# Substitutions in a nanobody against a Nitrobacteraceae glutathione peroxidase

The surface this nanobody covers on a glutathione peroxidase from Nitrobacteraceae is made of strands and their neighboring loops. It offers hydrophobic side chains, accessible backbone groups and several positive charges.

Target sequence: MTETIENPPLPDRLSVDPRSPYYNEAVLQRDVGIRFKGAEKSNVEEYCVSEGWVRVPAGAAKDRHGNPLLIKLSGEVEPYYRD

Starting nanobody (VHH): DVQLVESGGGLVQPGGSLRLSCAASGDTSSIDAIGWYRQAPGKQRELVATISDSGDTAYADSVKGRFTISRDNAKNTVYLQMNSLRPEDTAVYYCNARVFPGGSDDIQYWGQGTLVTVSS

Modelled complex:
């Protein structure tokens, strides 16, 4: 029997970057989706609901450590579980 | 739709400066970010700098400390101040606008490009 696990509450702020204080493995193991400005947005690296932004790759560029360069886009954010 | 018109390109000696402008028109309230990409001969188009509608900026490592992107809120115009120019900065510079239309990936609009030549 597959283990049934209730989805944890989605946090106000969440990052996929393991080095971020907002990284949350338990949440990220689920299929998390992001609605931005009322529609699903892909490639979101971090979101914050209360401040109203998503952080996304600024293109293919990387910083000096090999991490994607990111930029914040302002707007209404609604995270959800797809499953 | 969004239209983008670049200006300010030209010939400059190494160590010199240029200021590029990108004037946006059309549905400018929908723009999430405006930025600059460049394409040198034989290379892929690459991000140079971008600025979001909230003022957040990102720079390619190759230009950090030398290039500054800024926005004139009153004129729907974005500037790229390029200082300490080097021959490797020679490229066609393109203005780019990102719009998130809902339901899909961002839509991108591109200008015609402005040539910057840094000749040693």

Numbering is sequential along each chain, without an antibody scheme. All structures are models, and all binding effects are predicted from them rather than measured.

The binder's CDR2 lies against target Ile71, Lys72 and Ser74, while its CDR1 residue Asp32 pairs with target Lys37. CDR3 covers the target from Phe36 to Ser42 and reaches the backbone of Pro57. Each mutant is compared with the reference, the best design so far, which is initially the starting nanobody.

## Asp53Asn/Arg98Met

This pair seems to hurt predicted binding and is set aside. Binder Arg98 sits near the like charge of target Lys41 but hydrogen bonds to the target's Pro57 backbone, which a methionine side chain cannot replicate. Neither new residue makes a steady contact. Binder Phe100 also loses its packing on target Lys37, and binder Asp105 its bond to target Ser42.

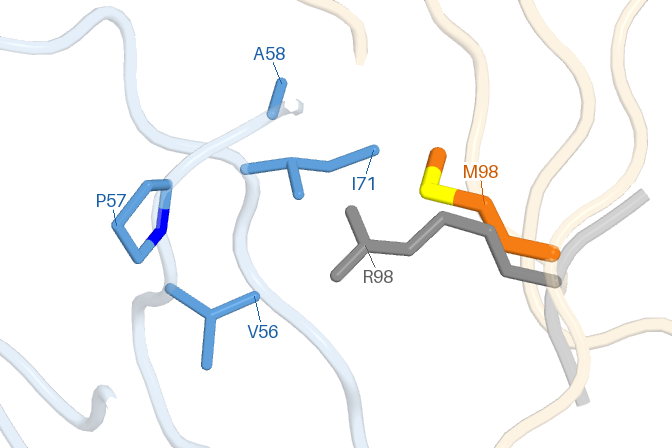
Arg98Met is shown with the old side chain in gray, the new one in orange, and target Val56, Pro57, Ala58 and Ile71 in blue. The close-ups each come from a single predicted structure, whose polar contacts are dashed; only those that persist from model to model count as bonds in the text.

## Asp56Phe/Ala58Trp/Tyr59Ser

These CDR2 substitutions are predicted to strongly disfavor binding. In the reference, binder Asp56 rests against target Ile71 and Lys72 and bonds to the latter's backbone, while binder Ala58 and Tyr59 only graze the target. The mutant cannot be placed reliably, possibly because two new aromatic side chains crowd the strand.

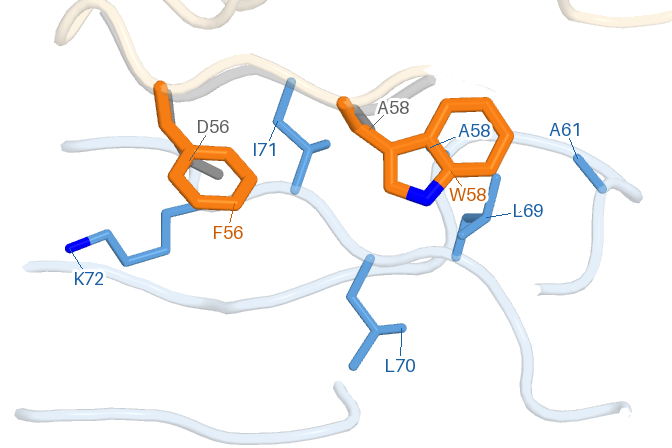
Asp56Phe/Ala58Trp is overlaid on the reference pose beside target Ala58 and Leu69 through Lys72.

## Arg98Leu/Gly102Ala/Gly103Ser

If these substitutions were made, binding would be expected to suffer. Leu98 gives up the bond to target Pro57 and only brushes Ile71. The replaced glycines have little contact to lose. New packing appears on target Leu69 and Leu73, but binder Ser52 and Asp56 come off target Ile71, and Asp56 loses its backbone bond. Changes in CDR3 thus appear able to loosen CDR2.

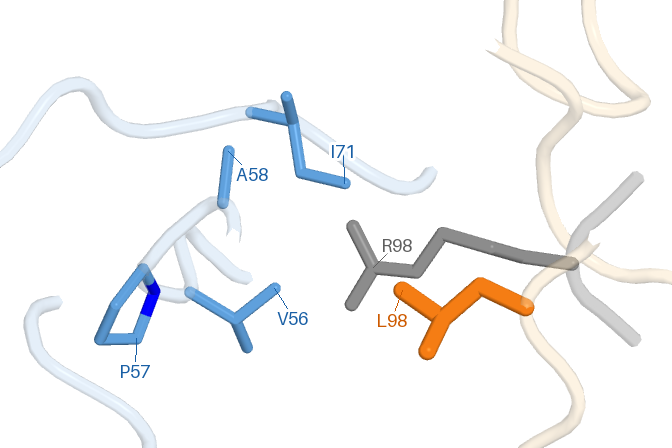
Arg98Leu is shown with target Val56, Pro57, Ala58 and Ile71.

## Ser54His/Asp56Phe/Ala58Tyr

This set seems to hurt predicted binding badly. It replaces binder Ser54 and Asp56, which hydrogen bond to target Ser74 and the Lys72 backbone, respectively. No dependable pose emerges, so crowding by the three rings is only a plausible explanation.

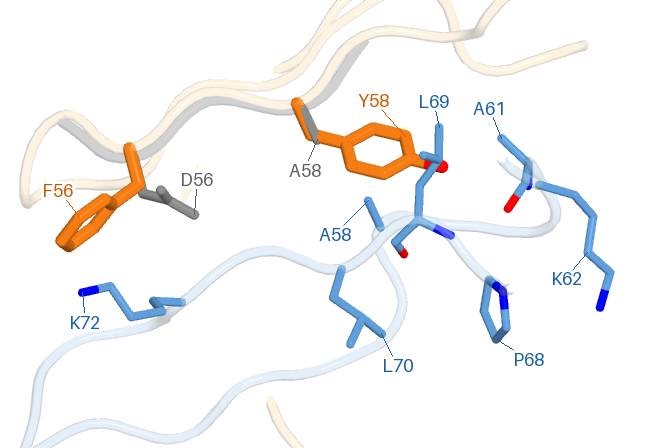
Ala58Tyr and Asp56Phe are overlaid on the reference pose near target Ala61, Leu69, Leu70 and Lys72.

## Ala33Val/Ser54Thr/Asp56Trp

These changes in CDR1 and CDR2 strongly disfavor modelled binding and leave the pose uncertain. Valine enlarges a residue that skims target Leu73, and threonine retains a hydroxyl for target Ser74. Tryptophan in place of the short, backbone-bonding Asp56 is the most drastic change, though its effect is not isolated.

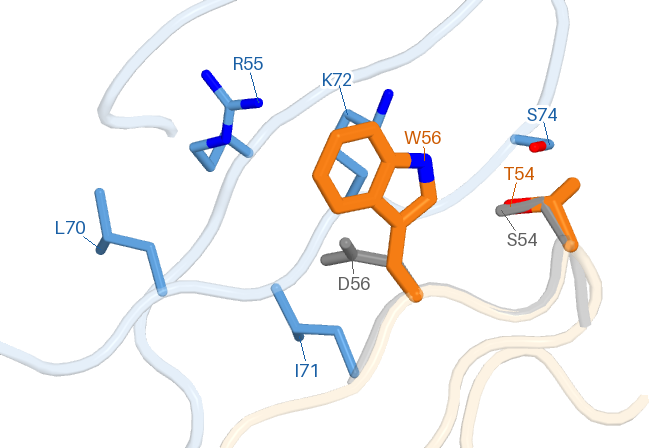
Asp56Trp and Ser54Thr are overlaid on the reference pose near target Ile71, Lys72 and Ser74.

## Ile51Leu/Ser52Trp/Gly103Asn

With these substitutions, binding is predicted to be severely compromised. Binder Ile51 and Gly103 are marginal contacts, but Ser52 sits against target Ile71 and bonds to the Lys72 backbone. Tryptophan may not fit so close to the strand, which could explain why no convincing complex forms.

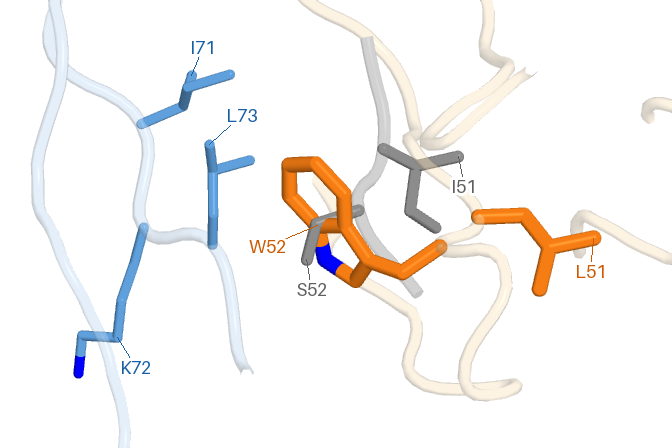
Ile51Leu/Ser52Trp is shown with target Ile71, Lys72 and Leu73.

## Asp56Phe/Phe100Leu/Gly102Ala

This combination seems very harmful to predicted binding and gives no reliable pose. Besides replacing Asp56, it removes the binder's Phe100 ring, which lies against target Phe36, Lys37, Ala39 and Lys41. Two separate parts of the interface are probably weakened together.

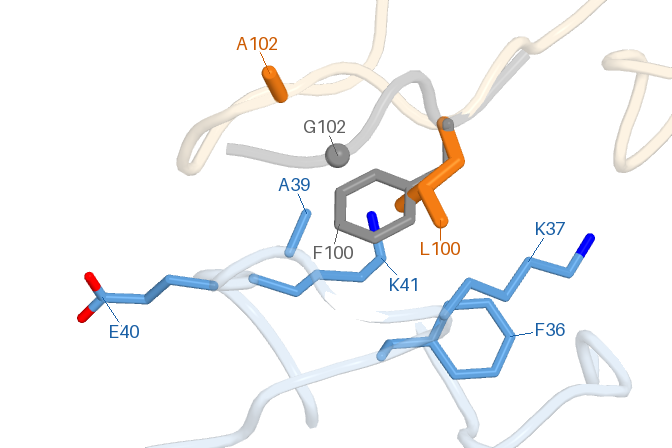
Phe100Leu/Gly102Ala is shown with target Phe36, Lys37, Ala39, Glu40 and Lys41.

## Asp53Asn/Arg98Met/Gln108Phe

Together these substitutions disfavor binding in the model. Phe108 finds packing on target Ala58 and Gly59 that glutamine lacks, and binder Asp56 gains a salt bridge to target Lys72. However, the bonds to the target backbone at Pro57 and Lys72 both disappear, as does some packing. The gains apparently do not cover these losses.

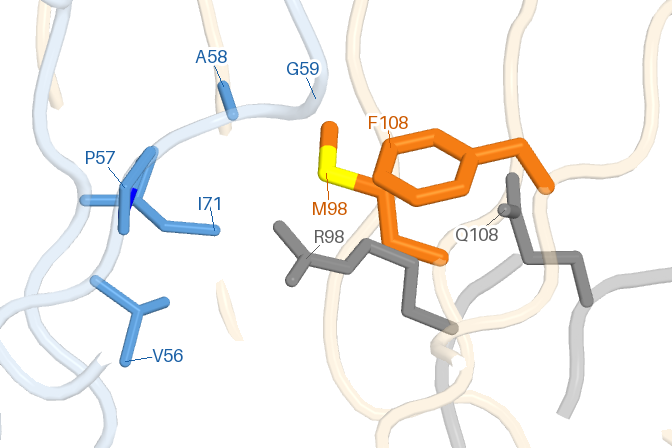
Arg98Met/Gln108Phe is shown with target Val56 through Gly59 and Ile71.

## Phe100Ile/Gly102Gln

If this pair were introduced, weaker binding would be expected. Ile100 keeps only target Lys37 among the ring's partners, and Gln102 makes no lasting contact. Although binder Asp53 gains a salt bridge to Lys37, the branched isoleucine seems a poor substitute for a broad aromatic face.

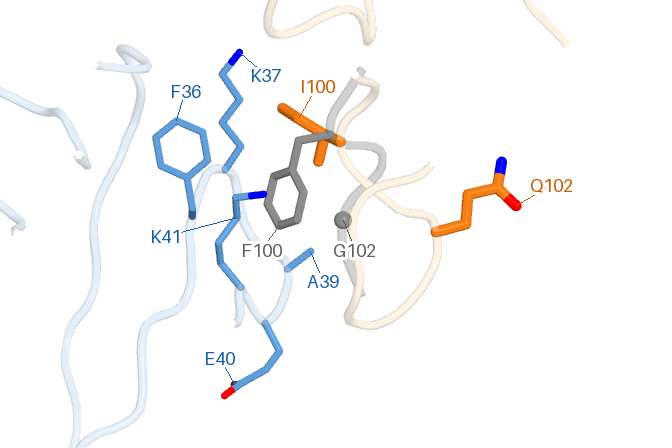
Phe100Ile/Gly102Gln is shown with target Phe36, Lys37, Ala39, Glu40 and Lys41.

## Asp32Gln/Asp53Asn

This pair seems to help predicted binding and replaces the starting design as the reference. Gln32 trades the salt bridge with target Lys37 for packing on Phe36 and Leu73. Asn53 settles against target Ser74 and bonds to its backbone, perhaps because an amide can donate a hydrogen bond where aspartate cannot. Binder Ser54 shifts from target Ser74 to the Lys72 backbone, and binder Asp105 releases target Ser42. Neither substitution can be credited alone.

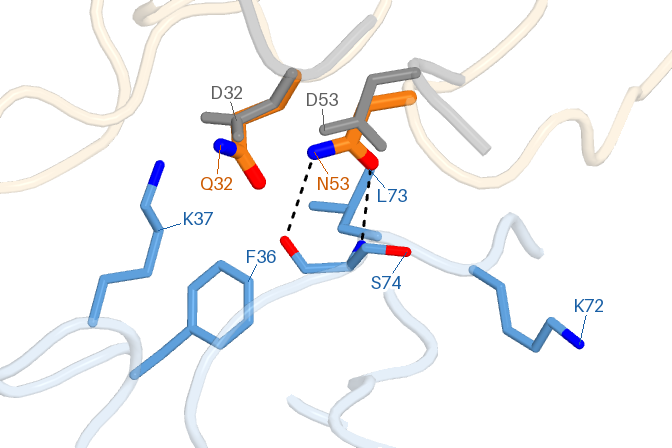
Asp32Gln/Asp53Asn is shown with target Phe36, Lys37 and Lys72 through Ser74.

## Ser54Asp/Asp56Leu/Arg98Tyr

In the new reference, these interface substitutions are predicted to strongly disfavor binding. Each replaces a residue bonded to target backbone: Ser54 and Asp56 at Lys72, and Arg98 at Pro57. Disturbing these bonds together may be why no clear pose is found.

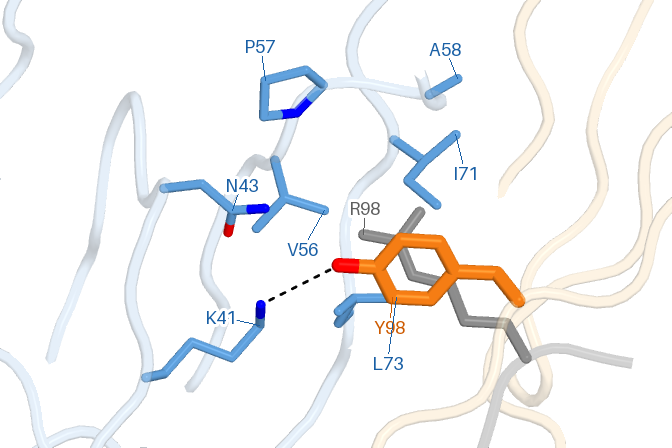
Arg98Tyr is shown with target Lys41, Val56, Pro57, Ile71 and Leu73.

## Ser52Glu/Gly103Trp/Asp106Trp

Were these changes made, binding would be expected to fall sharply. They remove the charge that pairs binder Asp106 with target Lys41, add bulk near target Ala39, and put a longer, charged side chain beside target Ile71. Without a trustworthy pose, the contacts cannot show which matters most.

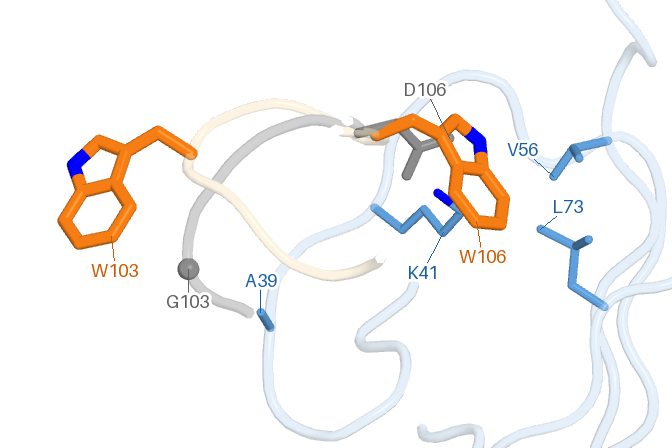
Gly103Trp/Asp106Trp is overlaid on the reference pose near target Ala39, Lys41, Val56 and Leu73.

## Gln32Asp/Asn53Ile/Arg98Leu

This mutant seems to do great harm to predicted binding, and its placement is unresolved. Asp32 restores a residue the starting interface accommodates. Suspicion therefore falls on Ile53 and Leu98, whose side chains cannot hydrogen bond to the target backbone at Ser74 and Pro57.

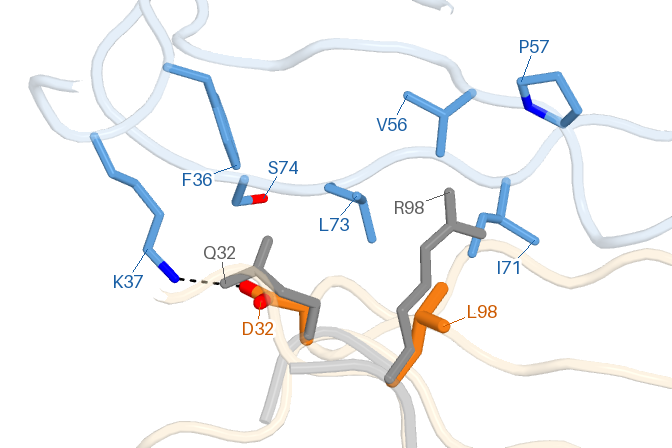
Gln32Asp/Arg98Leu is shown with target Phe36, Lys37, Pro57, Ile71 and Leu73.

## Ser54Asp/Arg98Leu

This pair within the binding region strongly disfavors computed binding. Asp54 leaves target Lys72 and bonds to Ser74, while binder Asn53 loses its hold on that serine, suggesting competition for one partner. Leu98 only grazes target Pro57, without arginine's backbone bond.

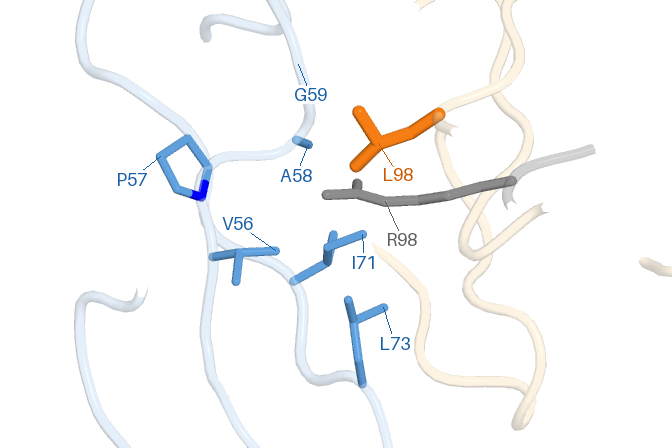
Arg98Leu is shown with target Val56 through Gly59, Ile71 and Leu73.

## Asp56Phe/Asp106Val

If both aspartates were replaced this way, predicted binding would be greatly compromised. In the reference, Asp56 engages target Lys72 and Asp106 pairs with target Lys41. Hydrophobic side chains can supply neither a hydrogen bond nor a salt bridge, a likely reason the model settles on no pose.

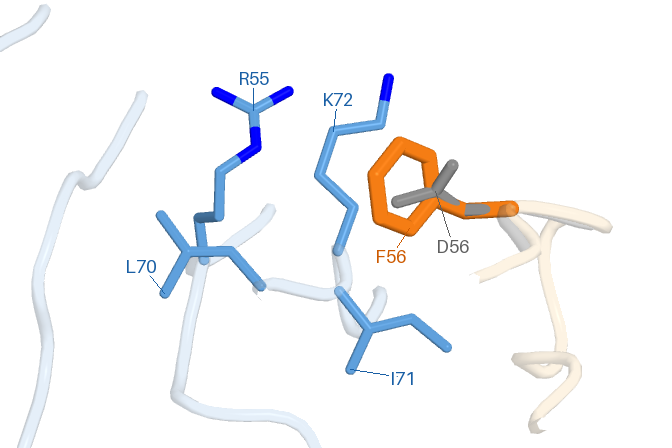
Asp56Phe is overlaid on the reference pose near target Arg55 and Leu70 through Lys72.

## Gln32Asp/Ser52Ala/Pro101Arg

This set seems to help predicted binding and is carried forward. Asp32 regains the salt bridge with target Lys37 and keeps contact with Leu73, though not Phe36. Ala52 still rests on target Ile71 without serine's bond to Lys72, suggesting that small size matters more here than the hydroxyl. Arg101 has no steady partner, so the contacts do not explain any contribution it makes.

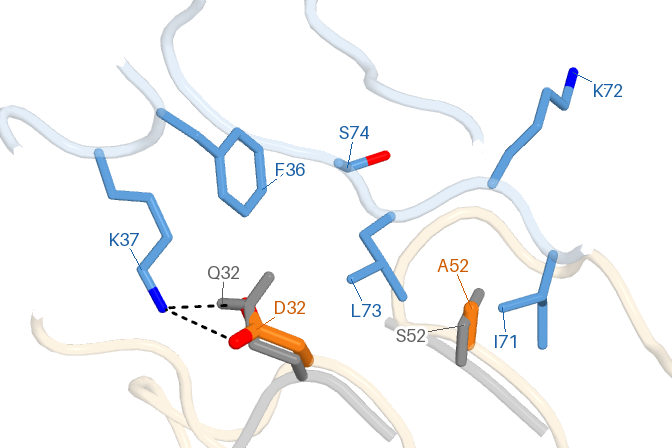
Gln32Asp/Ser52Ala is shown with target Phe36, Lys37 and Ile71 through Ser74.

## Ser52Ala/Asp53Asn/Pro101Arg relative to the start

The best design overall carries these three net substitutions and is predicted to bind far better than the starting nanobody.

Final sequence: DVQLVESGGGLVQPGGSLRLSCAASGDTSSIDAIGWYRQAPGKQRELVATIANSGDTAYADSVKGRFTISRDNAKNTVYLQMNSLRPEDTAVYYCNARVFRGGSDDIQYWGQGTLVTVSS

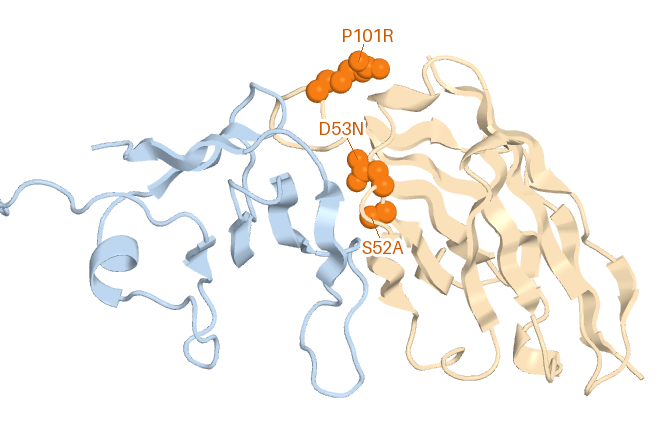
The whole final complex is shown with the target in pale blue, the binder in pale orange and the side chains that differ from the start as orange spheres.

## What the target asks of a binder

The predictions favor a compact, mostly polar CDR2 along target Ile71 to Ser74. Binder Thr50 and a small residue at 52 cover Ile71, while Asn53, Ser54 and Asp56 hydrogen bond to target backbone. Asn53 depends on context, since it makes no steady contact in either mutant containing Met98.

Elsewhere they favor aspartates at binder positions 32, 61 and 106, facing target Lys37, Arg64 and Lys41, although glutamine also serves at 32. Binder Phe100 supplies broad aromatic packing, framework Leu47 covers target Ala58 and Ala61, and Arg98 bonds to target Pro57 despite the nearby positive charge.

The predictions argue against bulky residues at binder position 52, hydrophobic replacements for Asp56 or Arg98, and aliphatic replacements for Phe100. Every mutant with such a change fares worse, although each also carries other substitutions, so these are consistent patterns rather than isolated effects.